A proline set within a helix, with leucines and valines around it and acidic residues nearby, marks this site on the sensory transduction regulator from Micrococcales. All structures and effects here were computed, and none was confirmed by experiment.

Target sequence: MTDPTSLPNFMPSTPDAGPTPNGAAASDAPVRDRILEVLKGLGIEASIDGDGDLEFAIVDDQGTSTTLFARVAEGDLALVRFFGQWQLADPVSPERNERLARCNDLTMQLNIVKLSLVQESLVVSAEHVITPNADLDILVPLSVNHILQSVGFFFQSWLPMDDAPAGPLGDA

Starting minibinder, 63 residues: MSDRFSPFGDIGLLLMFALLLRAMRASGEERSPRARRVRRFFEVYAARMSPEELERFERRLNA

Co-folded model of the target and the binder:
């Protein structure tokens, strides 16, 4: 929630150096605001939750709506964490050790993301160091896509390898 | 990969890039370096699609 009149910009507003060219806009705007602009371009209304995180919903090509968050630590070198939370149910094993092992195994196999068990939920996150040249028009869609694909791999990994029909409880 | 339990796939990524390009066109940035970079990534992912997948993409983009 940055008010332009309050000078909340950590990068002073001298006339900027002509941000036009290439890879990423070299911007002195807060990274959170830059992410908001990308989401706006996607037609996504993001809100700021009580922790100061961006909260937004993504509708996949199956029509399922998923809530994701972006936590931004502004500073000399900004950090961004995109993440989401999914409730665990069948066919995922109820055994904590099995859940943890699967999170660990997939985190080791997949690029960019971390899969964690937080109480009874799966948390999948992608963290980035954001340089002034970072291209958030590319980074935001790719981060969202990596998270959602990784969640899909997690749930799929509990299904039989040969695509056999799931049992009533999906515990095979 | 199997589509059976994938909540998001390459079509969804392609849709996100297409929506960004649409927004940039509406704001007069269609020929900007930003738009060119997004278009490049769109083309990379689009080239991996079958004709059937591209048809599905187009239907969703225009829905």
């Amino acid at each position: 929630m940055t008010d332009p009149t309050s000078l909340p910009n950590f990068m002073p507003s001298t006339p900027d150096a002509g941000p036009t060219p290439n890879g990423a806009a070299a911007s002195d705007a807060p990274v959170r605001d830059r992410i908001l602009e990308v989401l706006k371009g996607l037609g996504i209304e993001a809100s700021i939750d009580g922790d100061g995180d961006l909260e937004f919903a993504i509708v996949d090509d199956q029509g399922t709506s998923t809530t994701l968050f972006a936590r931004v630590a502004e500073g000399d070198l900004a950090l961004v964490r995109f993440f989401g939370q999914w409730q665990l149910a069948d066919p995922v094993s109820p055994e904590r050790n099995e859940r943890l092992a699967r999170c660990n195994d997939l985190t080791m196999q997949l690029n960019i993301v971390k899969l964690s068990l937080v109480q009874e939920s799966l948390v999948v996150s992608a963290e980035h160091v954001i340089t002034p040249n970072a291209d958030l028009d590319i980074l935001v869609p790719l981060s969202v896509n990596h998270i959602l694909q990784s969640v899909g791999f997690f749930f799929q990994s509990w299904l039989p390898m040969d695509d056999a029909p799931a049992g009533p409880l999906g515990d095979a | 990969m199997s589509d059976r339990f994938s909540p998001f796939g390459d079509i969804g990524l392609l849709l996100m890039f297409a929506l960004l390009l649409r927004a940039m066109r509406a704001s007069g940035e269609e020929r900007s370096p930003r738009a060119r970079r997004v278009r490049r990534f769109f083309e990379v992912y689009a080239a991996r699609m079958s004709p059937e997948e591209l048809e599905r993409f187009e239907r969703r983009l225009n829905a």

That proline is target P141. The binder's first helix laid L13, M16, F17 and L20 across the surrounding patch. Binder R34 and R37 in the second helix formed salt bridges with target D137 and D135, and binder R60 in the third paired with target D61. Each variant was made from the baseline, meaning the best design so far, and all changes were in the binder.

Put simply, I11→F/L20→K/M24→L made the predicted grip far weaker. Binder L20 had rested against target V38, G41, L42 and D137, while its helix neighbours I11 and M24 made little or no contact. The variant had no reliable pose. Putting lysine's charge against a largely nonpolar patch may have been costly, but that change was not isolated.

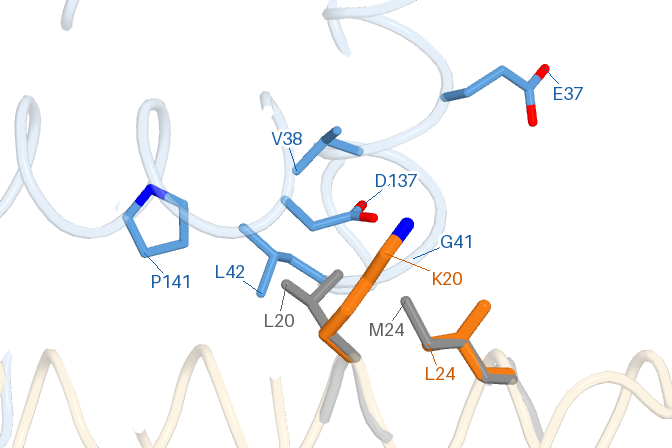
L20→K and M24→L overlaid on the earlier pose near target V38, G41, L42 and D137, with old side chains gray, new ones orange and target residues blue. The close-ups each come from a single predicted structure, whose polar contacts are dashed; some don't hold up in repeat predictions, and the text doesn't count them.

Variant R4→Y/F17→L was predicted to lower affinity. Binder F17 had pressed against target I138 and P141, which leucine only grazed in a shifted pose. Binder loop position 4 traded one faint contact for another. The lost aromatic bulk seemed the likelier cause, though the changes came together.

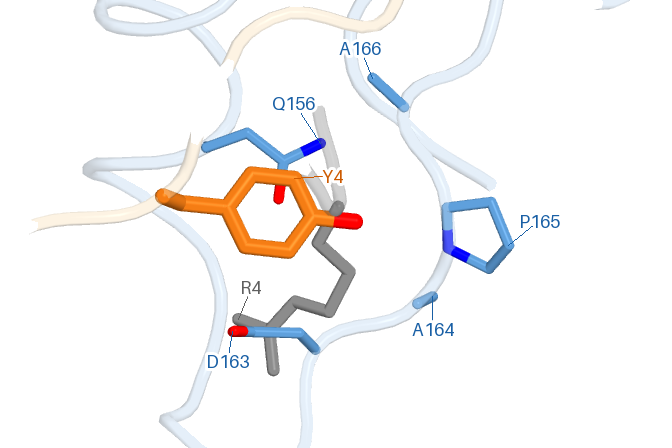
R4→Y, with the old binder overlaid on the new pose, near target Q156, D163 and P165.

As a result of R60→N, computed affinity decreased. The short, neutral asparagine hardly reached target D61, and the salt bridge disappeared. The binder shifted, bringing its P7 against target D60 and its F8 against target I58, but these gains apparently could not replace the charge pair.

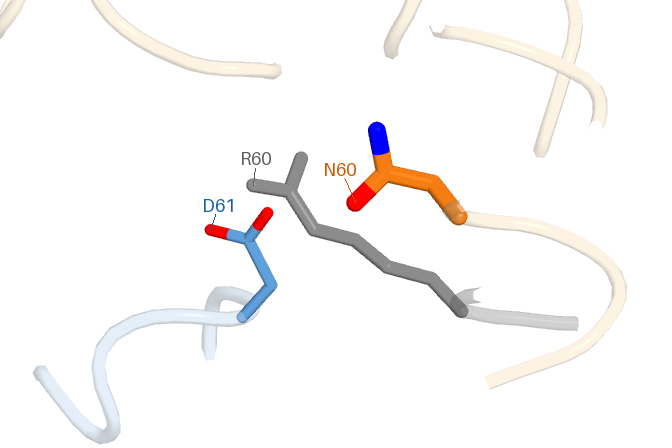
R60→N beside target D61.

With R4→I/R37→F introduced, the verdict for predicted binding was severe impairment. Binder R4 had only brushed target L159, whereas binder R37 had lain against target D135 and paired with its charge. Phenylalanine cannot form that salt bridge, a plausible explanation, although there was no trustworthy pose to check it against.

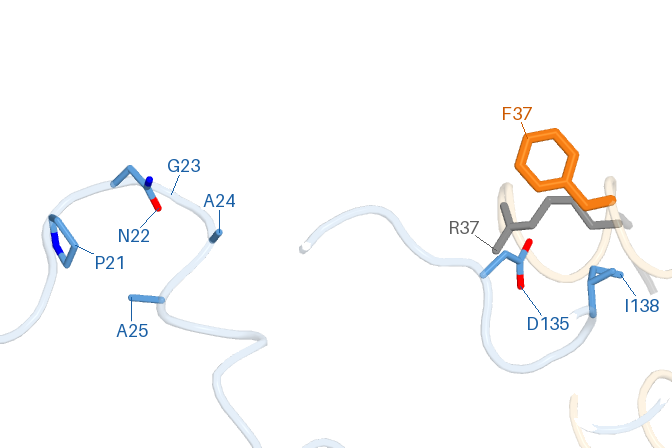
R37→F near target D135, I138 and the stretch from P21 to A25.

In short, P7→L/L13→I/L20→R left the modelled grip about as tight as before, and the baseline stayed. Binder R20 exchanged leucine's packing for salt bridges with target E37 and D137. In the shifted pose, binder I13 kept target L142 and N145 but lost P141, and binder L7 met target D61. Arginine's reach to the acidic rim may have offset the lost packing.

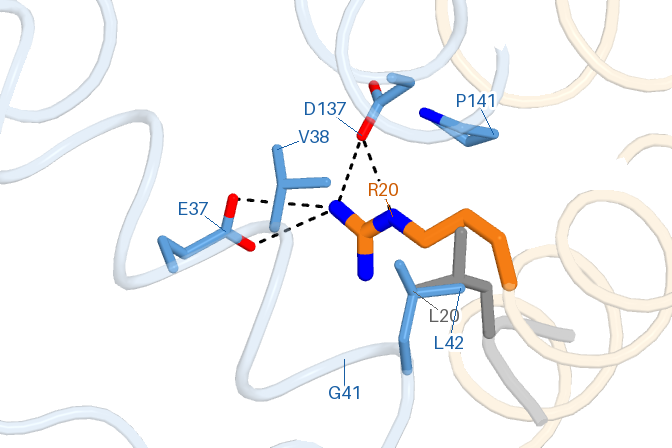
L20→R among target E37, V38, G41, L42 and D137.

Variant F41→H came out as affinity-enhancing in the prediction and became the baseline. Both rings at this second-helix position leaned on target I138, and the pose shifted. A smaller, more polar ring may suit the edge of the patch, but the contacts did not explain the gain.

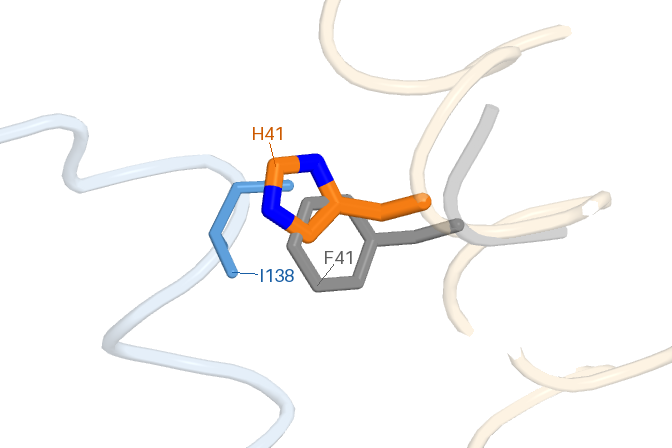
F41→H beside target I138.

Following L20→G/E43→D, expected affinity fell steeply, and no dependable pose emerged. Binder E43 had made no consistent contact, while binder L20 had covered the surface around target V38 and L42. Glycine removes that side chain and also tends to destabilize helices, so it was the stronger suspect.

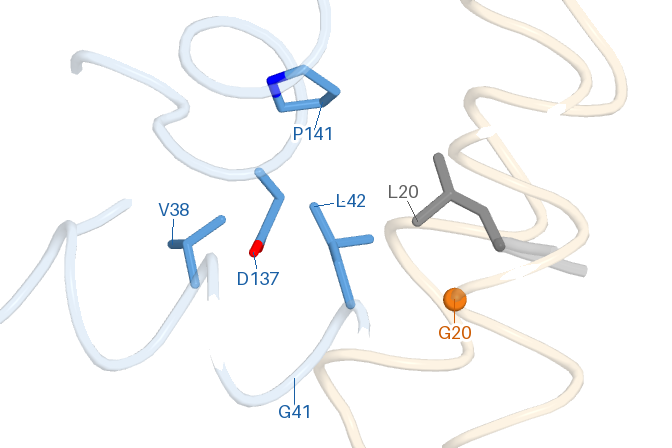
L20→G facing target V38, G41, L42, D137 and P141.

When D10→R/L13→Y/R37→Y went in, the computed verdict was much poorer binding. Binder L13 had nestled against target P141, L142 and N145, where tyrosine may have been too large. The variant also gave up the arginine that paired with target D135 and reversed a charge near target Q149. Without a credible pose, none of these could be singled out.

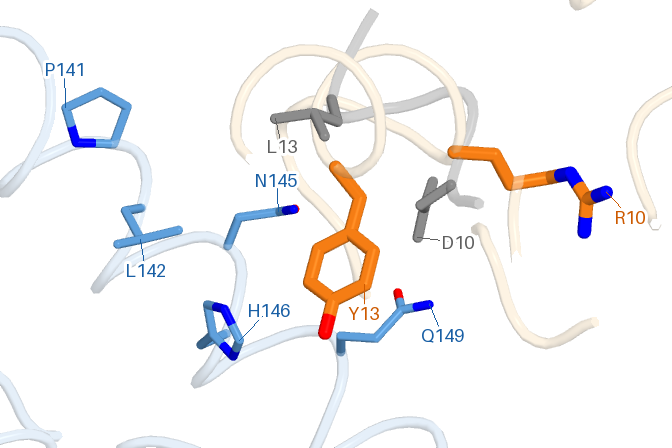
L13→Y and D10→R near target P141, L142, N145 and Q149.

Simply put, L13→M/R34→N was predicted to make the binder stick far less tightly. Flexible methionine replaced the leucine beside target P141, and asparagine removed the charge that binder R34 had offered target D137. Either loss could have mattered, and the complex could not be placed with confidence.

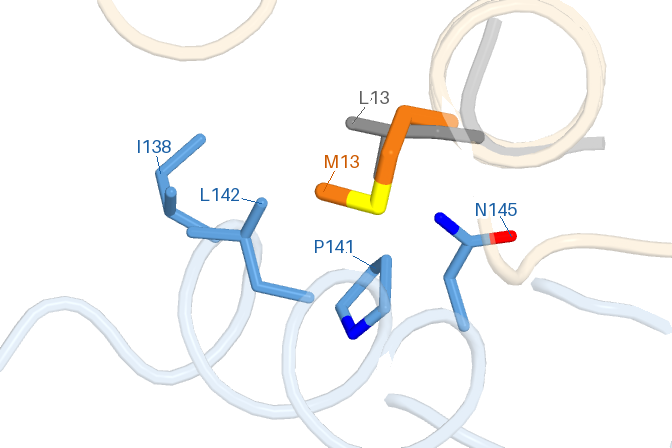
L13→M overlaid on the earlier pose near target I138, P141, L142 and N145.

Variant M16→L/L20→I/A23→M was modelled as strongly affinity-lowering, with no settled pose. Binder M16 had reached target L42, P141 and V144, and binder A23 had sat against target G41, also a partner of binder L20. All the replacements were hydrophobic, which suggested that shape mattered on this helix face as well as greasiness.

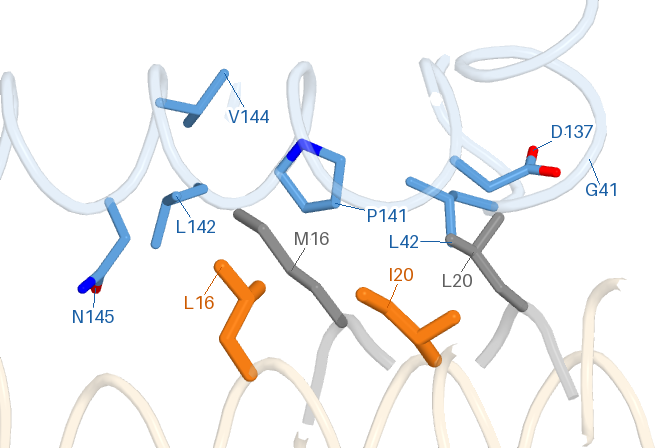
L20→I and M16→L near target G41, L42, P141 and V144.

As a result of G12→K/R34→Y/R60→Y, predicted affinity dropped sharply. The tyrosines replaced the arginines paired with target D137 and D61, while lysine added bulk where binder G12 had skimmed target N145. No reliable pose remained. Lost charge pairing would fit the earlier result for R60→N, though it may not have been the whole cause.

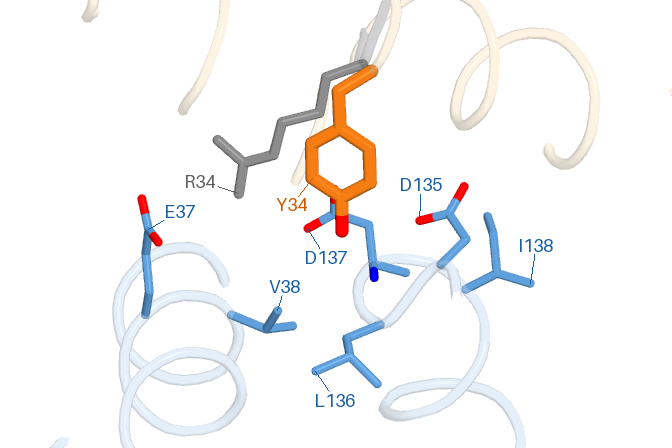
R34→Y overlaid on the earlier pose near target E37, D135 and D137.

With L19→R in place, the verdict for modelled binding was essentially no change, so the baseline was kept. Binder L19 had rested on target L42, whereas arginine only grazed target G41 and L42. The pose shifted and binder M16 picked up target N145. This first-helix position seemed peripheral enough to tolerate a charge.

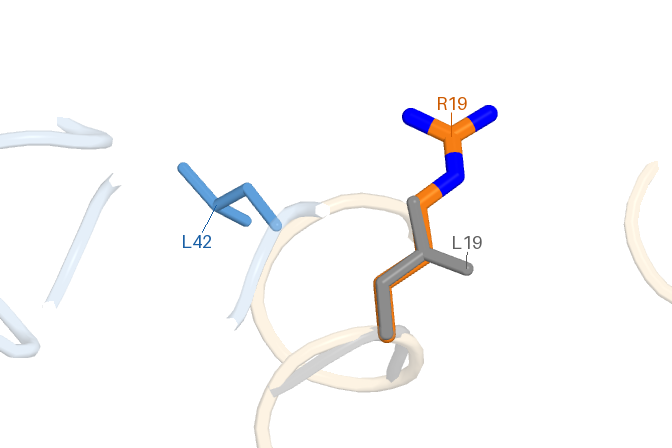
L19→R beside target L42.

In plain terms, F5→V/F17→Y/L20→W greatly loosened the predicted hold. Binder F5 had no lasting contact in this baseline, but binder F17 and L20 lay in the central patch, against target I138 and L42 among others. An added hydroxyl or a bulky indole might have crowded that surface, though no convincing pose was available to show it.

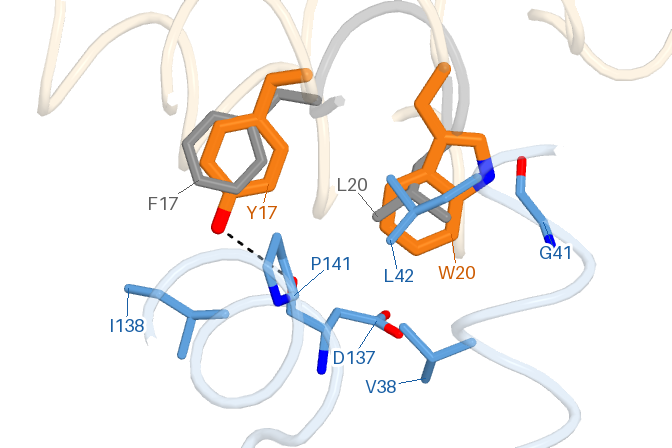
L20→W and F17→Y near target V38, L42, I138 and P141.

Variant D10→P was classed as affinity-preserving in the computation and was not carried forward. Aspartate had lightly touched target Q149, and proline did the same with target N145 and Q149. As the pose moved, binder F8 met target D60 and binder V38 met target I138. Proline is often tolerated at the start of a helix, which may have applied here.

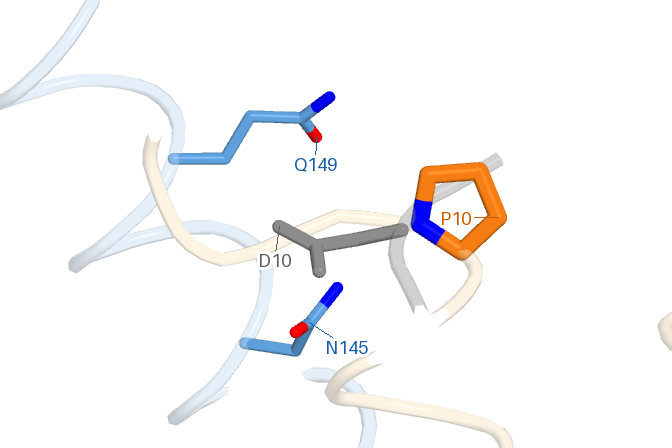
D10→P near target N145 and Q149.

After F5→W/M24→Y, computed affinity decreased. Binder W5 settled against target F153 and binder Y24 hydrogen-bonded to target D137. The pose also shifted, with binder V38 gaining target I138 and binder M16 losing target V144. The new peripheral contacts may have come at the expense of the central fit.

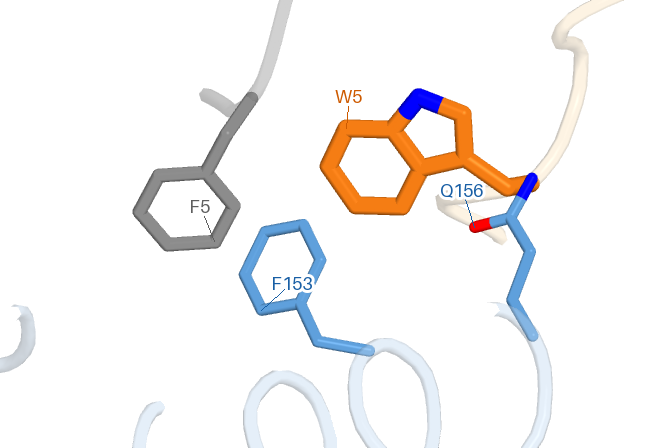
F5→W, with the old binder overlaid on the new pose, near target F153 and Q156.

Once F5→S/G12→L was introduced, the verdict for predicted binding was improvement, and both changes joined the baseline. Binder L12 lay against target I58 and made a backbone hydrogen bond to target D61, while binder S5 only brushed target F153. In the shifted pose, binder D10 hydrogen-bonded to target N145 and Q149, and binder V38 reached target I138. Leucine plausibly added packing and steadied the helix, but its share was not separated from serine's.

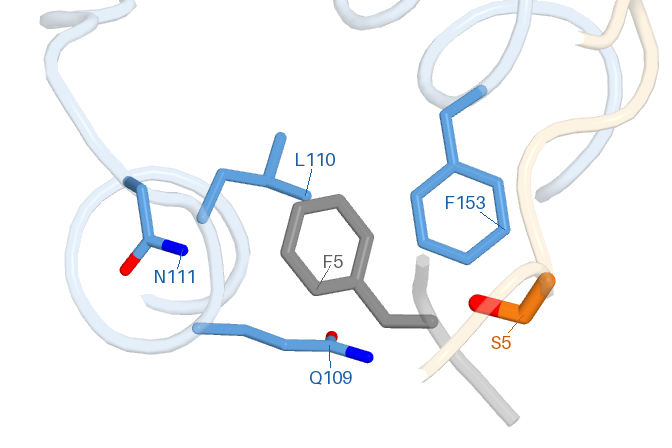
F5→S near target Q109, L110, N111 and F153.

Put simply, P7→G/L19→R/M24→F tightened the predicted grip, and this variant became the baseline. Binder position 7 lost its contact with target G152, binder R19 lay along target L42 as leucine had, and binder F24 touched target D137 more lightly than methionine had. Elsewhere, binder L12 gained packing with target D60, and binder R60 with target D61. A more flexible binder loop may have allowed this, but the edited positions' own contacts did not explain the gain.

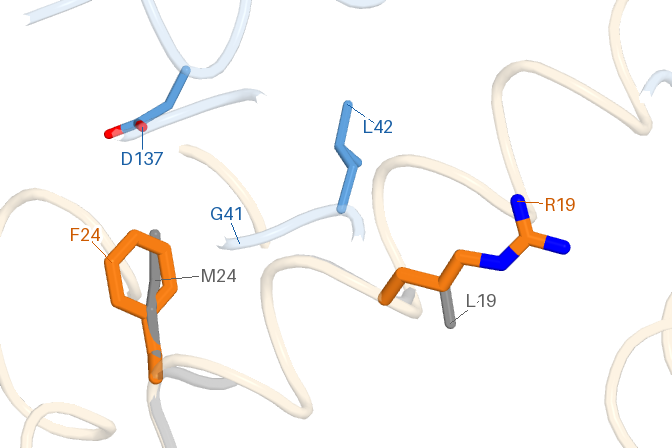
L19→R and M24→F near target G41, L42 and D137.

The best design overall thus carried F5→S/P7→G/G12→L/L19→R/M24→F/F41→H. It was predicted to bind far better than the start, with a confidently modelled interface.

Final sequence: MSDRSSGFGDILLLLMFARLLRAFRASGEERSPRARRVRRHFEVYAARMSPEELERFERRLNA

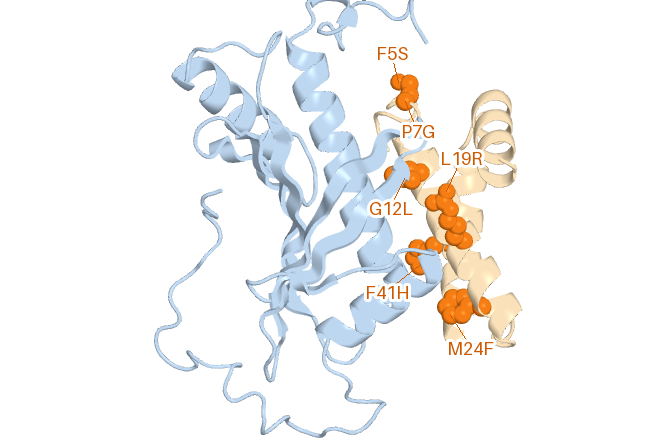
The whole final complex, with the target pale blue, the binder pale orange and the side chains that differ from the start as orange spheres.

For this target, the predictions favored a closely fitted hydrophobic helix face: binder L13, M16, F17 and L20 over target L42, I138, P141 and L142, with a small A23 against target G41. They also favored long, positive side chains around that patch, with binder R34 at target E37 and D137, binder R37 at target D135, and binder R60 at target D61. Histidine was preferred to phenylalanine at binder position 41. The best model also placed binder L12 against target D60 and kept a hydrogen-bond acceptor, binder D10, at target N145 and Q149.

The predictions disfavored variants that replaced those rim arginines or reshaped the central side chains, although most of that evidence came from combined changes. The tolerated exception carried isoleucine at binder position 13 and an arginine at position 20 that found acidic partners. They also argued against adding large aromatics at the periphery when central packing was lost in exchange.